Student: How does an antibody grip a site where cysteines and small nonpolar patches lie among so many charged side chains? The target is a BFD-like [2Fe-2S]-binding domain-containing protein from Bacillota.

Target sequence: MNDNNNLNQQVIDKMTKVCICRAISRAKIKEAIKNGAHTVEAVAEKTGATKGSCKGCRCRDKIEELIEDNQ

Starting Fv: VH: EVQLLESGGGVVQPGGSLRLSCAASGFTFSSSAMNWVRQAPGRGLEWVSAINRRESYIYYADSVKGRFTISRDNSKNTLYLQMNSLRAEDTAVYYCAKESQVETPEFDYSLIDYWGQGTLVTVSS VL: DIVMTQSPLSLPVTPGEPASISCRSSQSLSEGDFPALLDWYLQKPGQSPQLLIYLVSFRASGVPDRFSGSGSGTDFTLKISRVEAEDVGVYYCMQRFAVPDTFGQGTRLEIK

The two are predicted to dock like this:
Amino acid sequence: MNDNNNLNQQVIDKMTKVCICRAISRAKIKEAIKNGAHTVEAVAEKTGATKGSCKGCRCRDKIEELIEDNQ
Amino acid sequence: EVQLLESGGGVVQPGGSLRLSCAASGFTFSSSAMNWVRQAPGRGLEWVSAINRRESYIYYADSVKGRFTISRDNSKNTLYLQMNSLRAEDTAVYYCAKESQVETPEFDYSLIDYWGQGTLVTVSS
Amino acid sequence: DIVMTQSPLSLPVTPGEPASISCRSSQSLSEGDFPALLDWYLQKPGQSPQLLIYLVSFRASGVPDRFSGSGSGTDFTLKISRVEAEDVGVYYCMQRFAVPDTFGQGTRLEIK
């Protein structure tokens, strides 16, 4: 797609919290995946996602989806 | 239309076991996290357990840990709760509840939005 | 566990008048400036609970706009601008910030 759609998605990713109880953005999760995190546990180590009081109950499925979609 | 139909409740003596089932229809069951919530007669709501779609995250209230086991069979669109070592304080209506995802530019949030009719479990001598 | 405290526990209201239900948490339900993870449910007589409000102030699908939610930190309020007979039931706040999810004790709304 064109550069405007990619830029808009990058801004949205920085705003969108996937792990709300830890305030971890989708952008942080995608960056961890890009840098080699290929499991939820590896993403958690790099970002702090799932480590809040909810223990990943709210966000694990979305993180798994992001790993699948972003290799 | 979303339907959740609980079954398996009944009367059982302390120390006994029951297995609750929740038949799901009207949505993609395999894409939803699921919960059990209970309500003692004349009392408020108490969350019991949750399981995500892939069974990779399973959670229990402290009051039931080690005695209850949540599970799901995505091929049968069914959620289960195995309840062992039942006590009088486990007497309640047990609700099956599904989560839905709400996505906005600010957040992805998973909320409990549909509840079944409940099934009554009575633990008494 | 996060303790959720509702007041009042019993709320008799004349039809057409406003109602206000308070919910207070034993700790903050939010991180930074994001919405608190606080939802509201109504259990009508003989029925299962139904979602009314999520994330403090967002109305669930089909919920009339006479219902509104507000609050932040540890203090939250559900308001009904003009109570109707169909609003009778028990109202619960629930937090999803920490496991286990916890509910307030409930507020029974009744018509005088």
């Amino acid at each position: 797609m064109n550069d405007n759609n990619n830029l808009n998605q990058q801004v949205i990713d920085k705003m969108t919290k996937v792990c709300i109880c830890r305030a971890i953005s989708r952008a942080k999760i995608k960056e961890a995946i890009k840098n080699g995190a290929h499991t939820v546990e590896a993403v958690a180590e790099k970002t702090g996602a799932t480590k809040g009081s909810c223990k990943g109950c709210r966000c694990r499925d979305k993180i798994e989806e992001l790993i699948e979609d972003n290799q | 239309e979303v339907q959740l139909l609980e079954s398996g409740g009944g009367v059982v003596q302390p120390g006994g076991s029951l297995r609750l089932s929740c038949a799901a229809s009207g949505f993609t069951f395999s894409s939803s996290a699921m919960n059990w919530v209970r309500q003692a007669p004349g009392r408020g709501l108490e969350w019991v357990s949750a399981i995500n779609r892939r069974e990779s995250y399973i959670y229990y209230a402290d009051s039931v840990k080690g005695r209850f086991t949540i599970s799901r069979d995505n091929s049968k669109n069914t959620l289960y709760l195995q309840m062992n070592s039942l006590r009088a304080e486990d007497t309640a209506v047990y609700y099956c509840a599904k989560e839905s995802q709400v996505e906005t530019p600010e957040f992805d949030y998973s909320l409990i939005d549909y509840w079944g009719q409940g099934t009554l479990v009575t633990v008494s001598s | 566990d996060i303790v959720m405290t509702q007041s009042p526990l019993s709320l008799p209201v004349t039809p057409g008048e406003p109602a206000s239900i308070s919910c207070r948490s034993s700790q903050s339900l939010s991180e930074g400036d994001f919405p608190a993870l606080l939802d509201w449910y109504l259990q009508k007589p003989g029925q299962s609970p139904q979602l009314l409000i999520y994330l403090v102030s967002f109305r669930a699908s089909g919920v009339p706009d006479r219902f509104s939610g507000s609050g932040s930190g540890t203090d939250f309020t559900l308001k009904i601008s003009r109570v109707e007979a169909e609003d009778v039931g028990v109202y619960y706040c629930m937090q999803r910030f920490a496991v286990p999810d916890t509910f307030g004790q409930g507020t029974r709304l009744e018509i005088k």

Tutor: It has to pair charges while fitting the backbone and nonpolar surface between them. All structures and outcomes here are computed, with no lab measurement behind them. H: and L: mark the binder's heavy and light chains, target residues have no prefix, and numbering is sequential along each chain. Each step is compared with the parent, the best design so far.

Student: What does H:S56D/L:E31Y do, in CDR-H2 and CDR-L1?

Tutor: The calculation strongly disfavors it. H:S56 hydrogen-bonds to E64, and L:E31 grazes C21 and R22. Aspartate might repel E64, but the variant has no reliable pose, and neither substitution can be singled out.

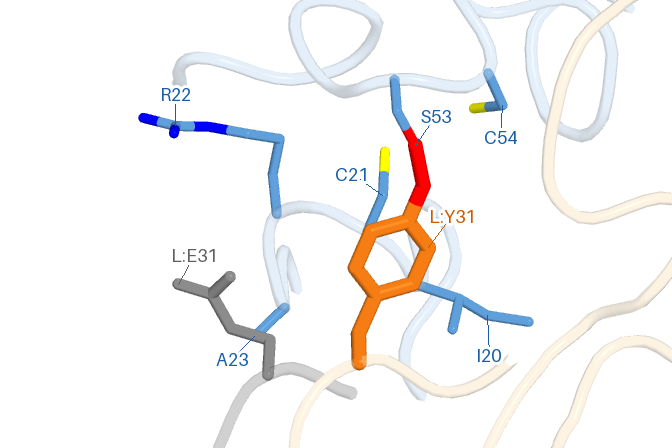
L:E31Y near I20, C21, R22 and A23, with the old side chain gray, the new one orange and target residues blue. In every panel, a dashed line is a polar contact in that particular model; the text follows the consensus of the predictions, so the two can differ.

Student: And L:A98Y, in CDR-L3?

Tutor: The calculation is indifferent. Alanine only brushes S53, C54 and R58, while tyrosine lies against S53 and C54 and hydrogen-bonds to the S53 backbone. Those added contacts bring no net gain, so the parent stays.

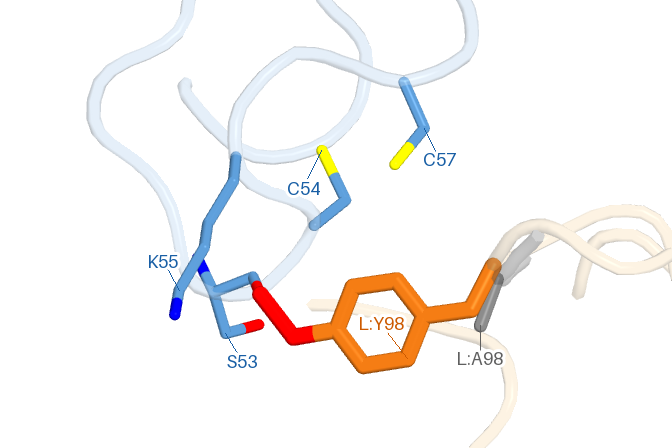
L:A98Y beside S53 and C54, with the old binder overlaid on the new pose.

Student: What about H:Y57D, in CDR-H2?

Tutor: It is disfavored. The tyrosine rests against R60, and with aspartate the binding pose becomes uncertain. Opposite charge apparently cannot replace a broad ring against this arginine.

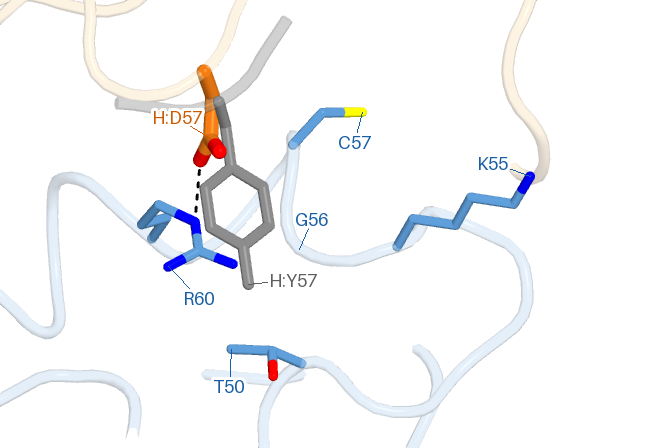
H:Y57D near K55, G56, C57 and R60.

Student: How does L:R96Y/L:A98Q fare in CDR-L3?

Tutor: It comes out level, and the parent is retained. Tyrosine keeps the packing and backbone hydrogen bond that L:R96 makes with R58, while removing a close pairing of positive charges. Glutamine adds a hydrogen bond to the S53 backbone. Both look helpful, and the contacts don't explain the lack of gain.

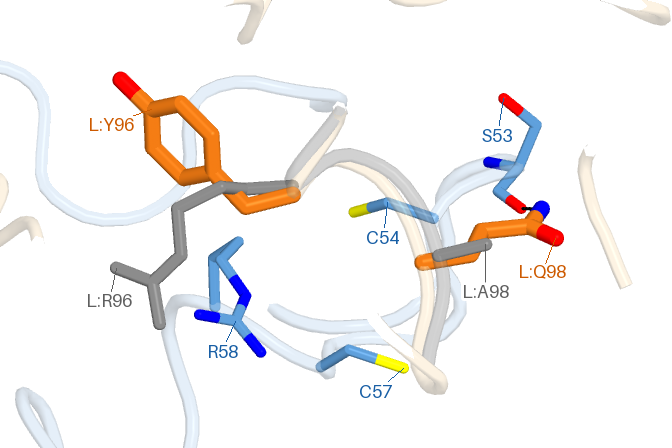
L:R96Y/L:A98Q near S53, C54, C57 and R58, with the old binder overlaid on the new pose.

Student: What happens with H:A33Q/H:D108S, in CDR-H1 and CDR-H3?

Tutor: The calculation favors the pair, which becomes the parent. Alanine has no steady contact, whereas glutamine is long enough to hydrogen-bond to the C57 backbone. Serine gives up aspartate's salt bridge to R26 and packing on K62, but keeps the main-chain bond with K17 and settles against V18. Meanwhile H:R53 trades its salt bridge with D61 for ones with E64 and E68. Either substitution could be responsible.

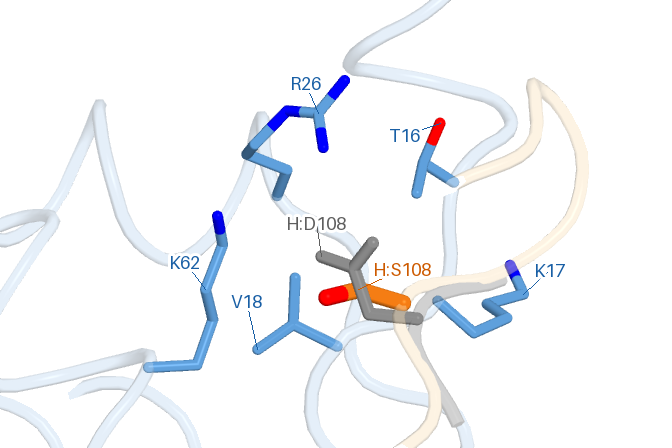
H:D108S among T16, K17, V18, R26 and K62.

Student: And H:E106Q, also in CDR-H3?

Tutor: The result is essentially unchanged, so glutamate stays. Both residues bond to K17 backbone to backbone, which suggests the charge matters little.

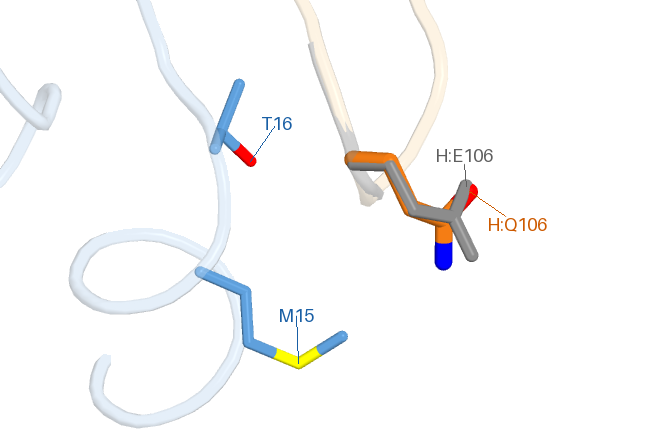
H:E106Q beside M15 and T16.

Student: What about H:S110I, further along that loop?

Tutor: It is disfavored by the calculation. Like serine, isoleucine hardly reaches R58. Elsewhere, the H:R53 salt bridge to E64 and an H:Y57 hydrogen bond to E41 disappear, so the branched side chain may shift the fit without adding useful contact.

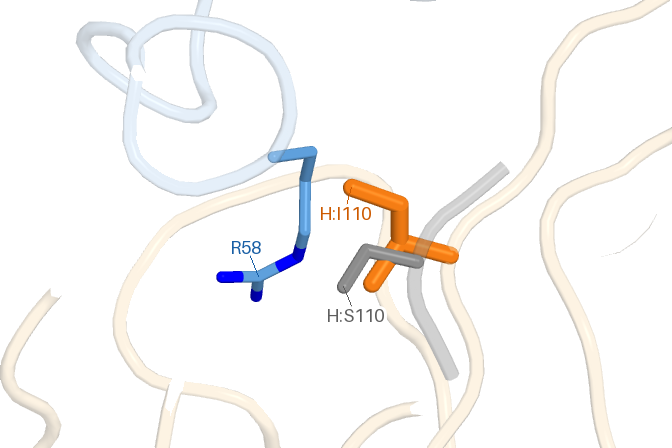
H:S110I near R58.

Student: How does H:Q33H compare?

Tutor: The calculation disfavors it. Histidine leaves the C57 backbone to pack against and hydrogen-bond with D61, while H:R53 loses its hold on D61 and E64. It seems to compete for a residue that CDR-H2 already engages.

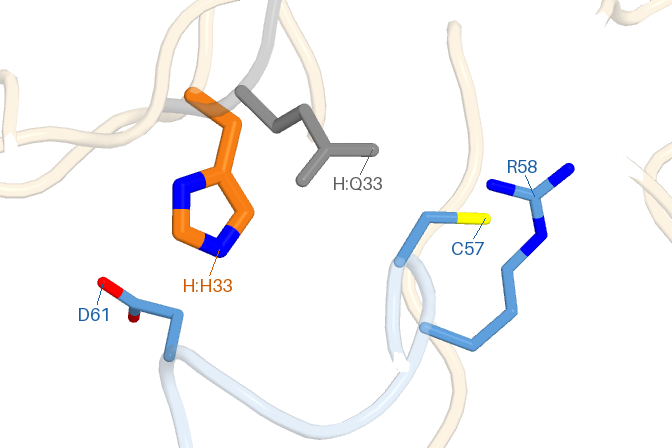
H:Q33H near C57, R58 and D61.

Student: What does H:Y59W do in CDR-H2?

Tutor: It is favored and carried forward. In the parent, tyrosine packs on K55 and C57 and hydrogen-bonds to their backbones and to R60. Tryptophan keeps only the K55 bond among these hydrogen bonds, but spreads across G56, C57 and R60. Glycine leaves the backbone exposed, which probably suits the larger flat ring.

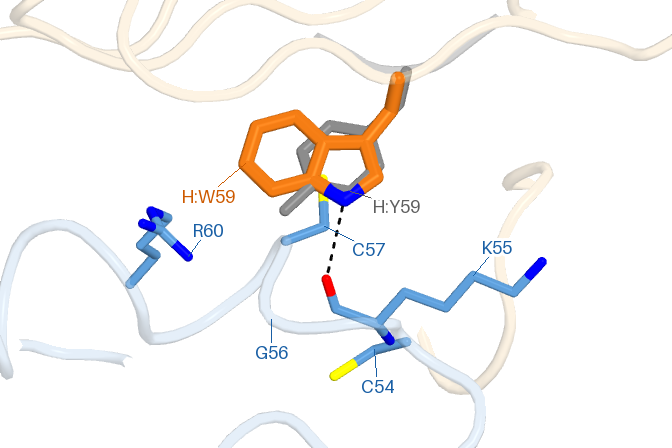
H:Y59W alongside K55, G56, C57 and R60.

Student: And H:S110I/L:F34L, in CDR-H3 and CDR-L1?

Tutor: The calculation favors this pair, making it the parent. Isoleucine now packs against R58, which serine only skims. Leucine keeps phenylalanine's contacts with K17 and A23 and adds I20, a natural aliphatic partner.

H:S110I alone is disfavored in the earlier parent, so its effect may depend on its surroundings, or leucine may outweigh its cost. No variant isolates L:F34L.

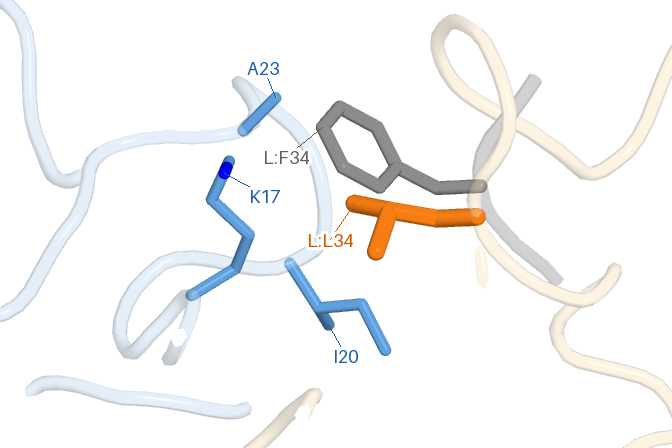
L:F34L beside K17, I20 and A23.

Student: What about H:Y57R/L:F97L, in CDR-H2 and CDR-L3?

Tutor: It is heavily disfavored. Arginine still lies against R60, but puts like charges together. Leucine keeps phenylalanine's main-chain bonds to S53 and C54 and adds contact with C21. Elsewhere, H:W59 loses R60, and L:E31 loses C21 and R22. Losing the H:Y57 ring is a plausible cause, given the aspartate result, though leucine may share the blame.

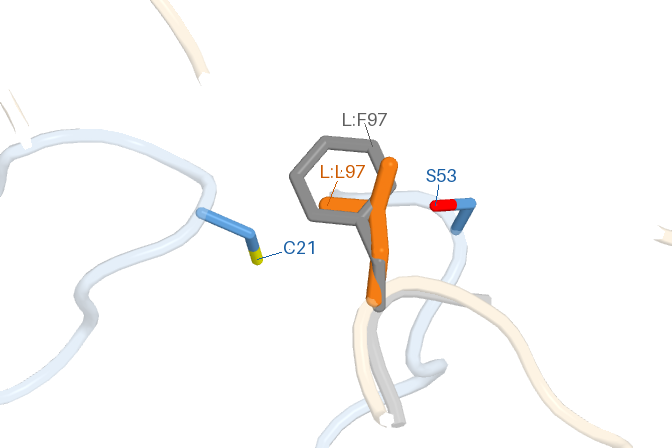
L:F97L near C21 and S53.

Student: How does H:F107Y fare in CDR-H3?

Tutor: The calculation has no real preference, and phenylalanine stays. Both rings cover I20. Tyrosine also touches K17, but the H:E103 salt bridge to K62 and a backbone bond from H:P105 to T16 are lost, perhaps cancelling any benefit.

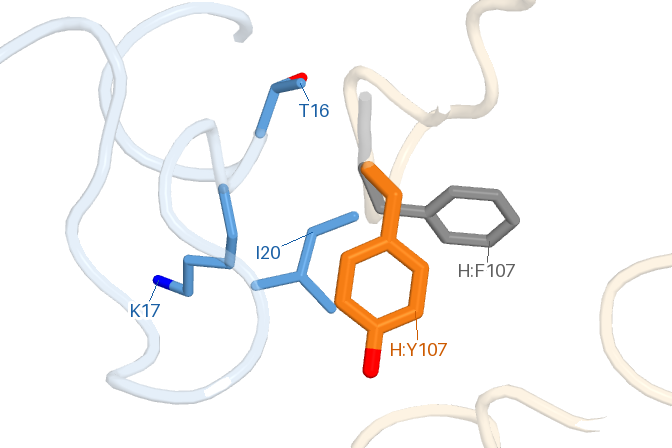
H:F107Y beside T16, K17 and I20.

Student: What if two starting residues return, with H:Q33A/H:W59Y?

Tutor: That is strongly disfavored. Alanine loses the C57 backbone bond and merely grazes D61. Tyrosine touches C57 and hydrogen-bonds to R60, but gives up tryptophan's K55 bond and packing on G56 and R60. This agrees with the earlier gain from tryptophan, without revealing glutamine's separate share.

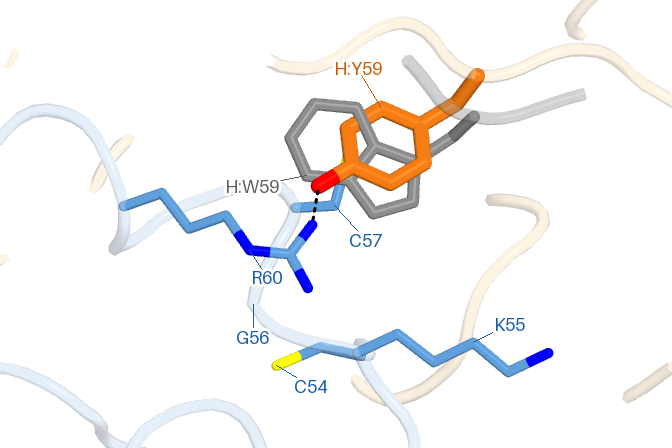
H:W59Y near K55, G56, C57 and R60.

Student: And H:S108G?

Tutor: The calculation disfavors it by a wide margin. Serine's V18 packing and K17 backbone bond give way to a backbone bond with K62, and H:P105 loses its bonds to T16. Glycine's flexibility probably loosens the alignment of CDR-H3 along the target.

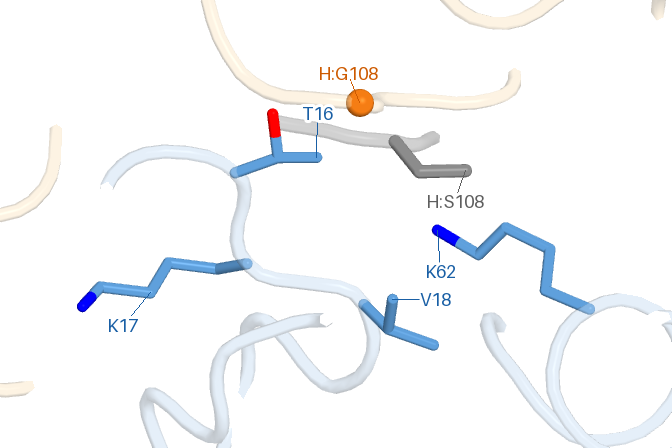
H:S108G among T16, K17, V18 and K62.

Student: What about H:S108Y?

Tutor: It is favored and becomes the parent. Tyrosine keeps serine's K17 backbone bond and V18 contact, and also packs on K62. The ring likely fills the space between valine and lysine's hydrocarbon stem while preserving the loop's alignment.

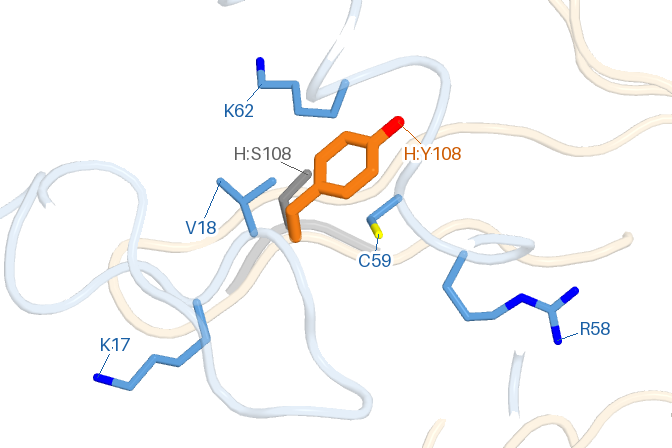
H:S108Y among K17, V18, R58, C59 and K62.

Student: Which design is best overall?

Tutor: That last one, carrying H:A33Q/H:Y59W/H:D108Y/H:S110I/L:F34L. The calculation strongly favors it over the start and predicts its interface with confidence.

Final Fv: VH: EVQLLESGGGVVQPGGSLRLSCAASGFTFSSSQMNWVRQAPGRGLEWVSAINRRESYIWYADSVKGRFTISRDNSKNTLYLQMNSLRAEDTAVYYCAKESQVETPEFYYILIDYWGQGTLVTVSS VL: DIVMTQSPLSLPVTPGEPASISCRSSQSLSEGDLPALLDWYLQKPGQSPQLLIYLVSFRASGVPDRFSGSGSGTDFTLKISRVEAEDVGVYYCMQRFAVPDTFGQGTRLEIK

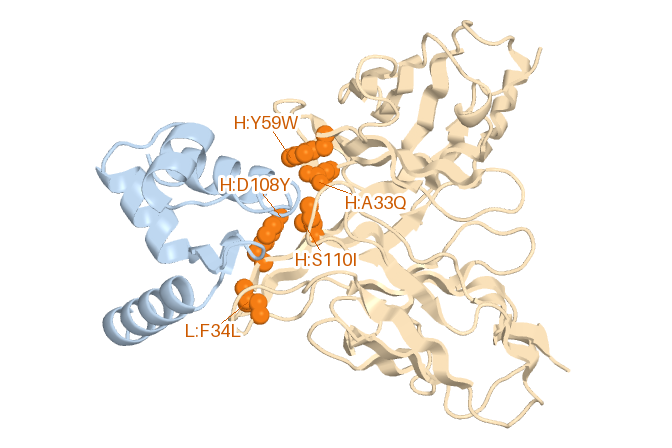
The final complex, with the target pale blue, the binder pale orange and side chains that differ from the start as orange spheres.

Student: So what does this target want from a binder?

Tutor: The predictions favor backbone pairing supported by broad packing. H:P105, H:E106 and H:Y108 bond to the main chain of T16 and K17, while L:F97 and L:V99 do so at S53 and C54. Aromatic side chains are preferred in three places: tryptophan at H:59 over G56 and C57, tyrosine at H:108 against V18 and K62, and tyrosine at H:57 against R60. Glutamine at H:33 reaches the C57 backbone, and aliphatic L:L34 and H:I110 fit I20 and R58, though the last two are favored only as a pair.

The favored design also keeps opposite charges paired: H:R53 and H:R54 with E68, H:E103 with R26 and K62, and L:D101 with R58. The predictions argue against glycine at H:108, histidine at H:33, charged replacements at H:57 and the H:S56D/L:E31Y pair, and they show no clear reward for extra contacts at L:98.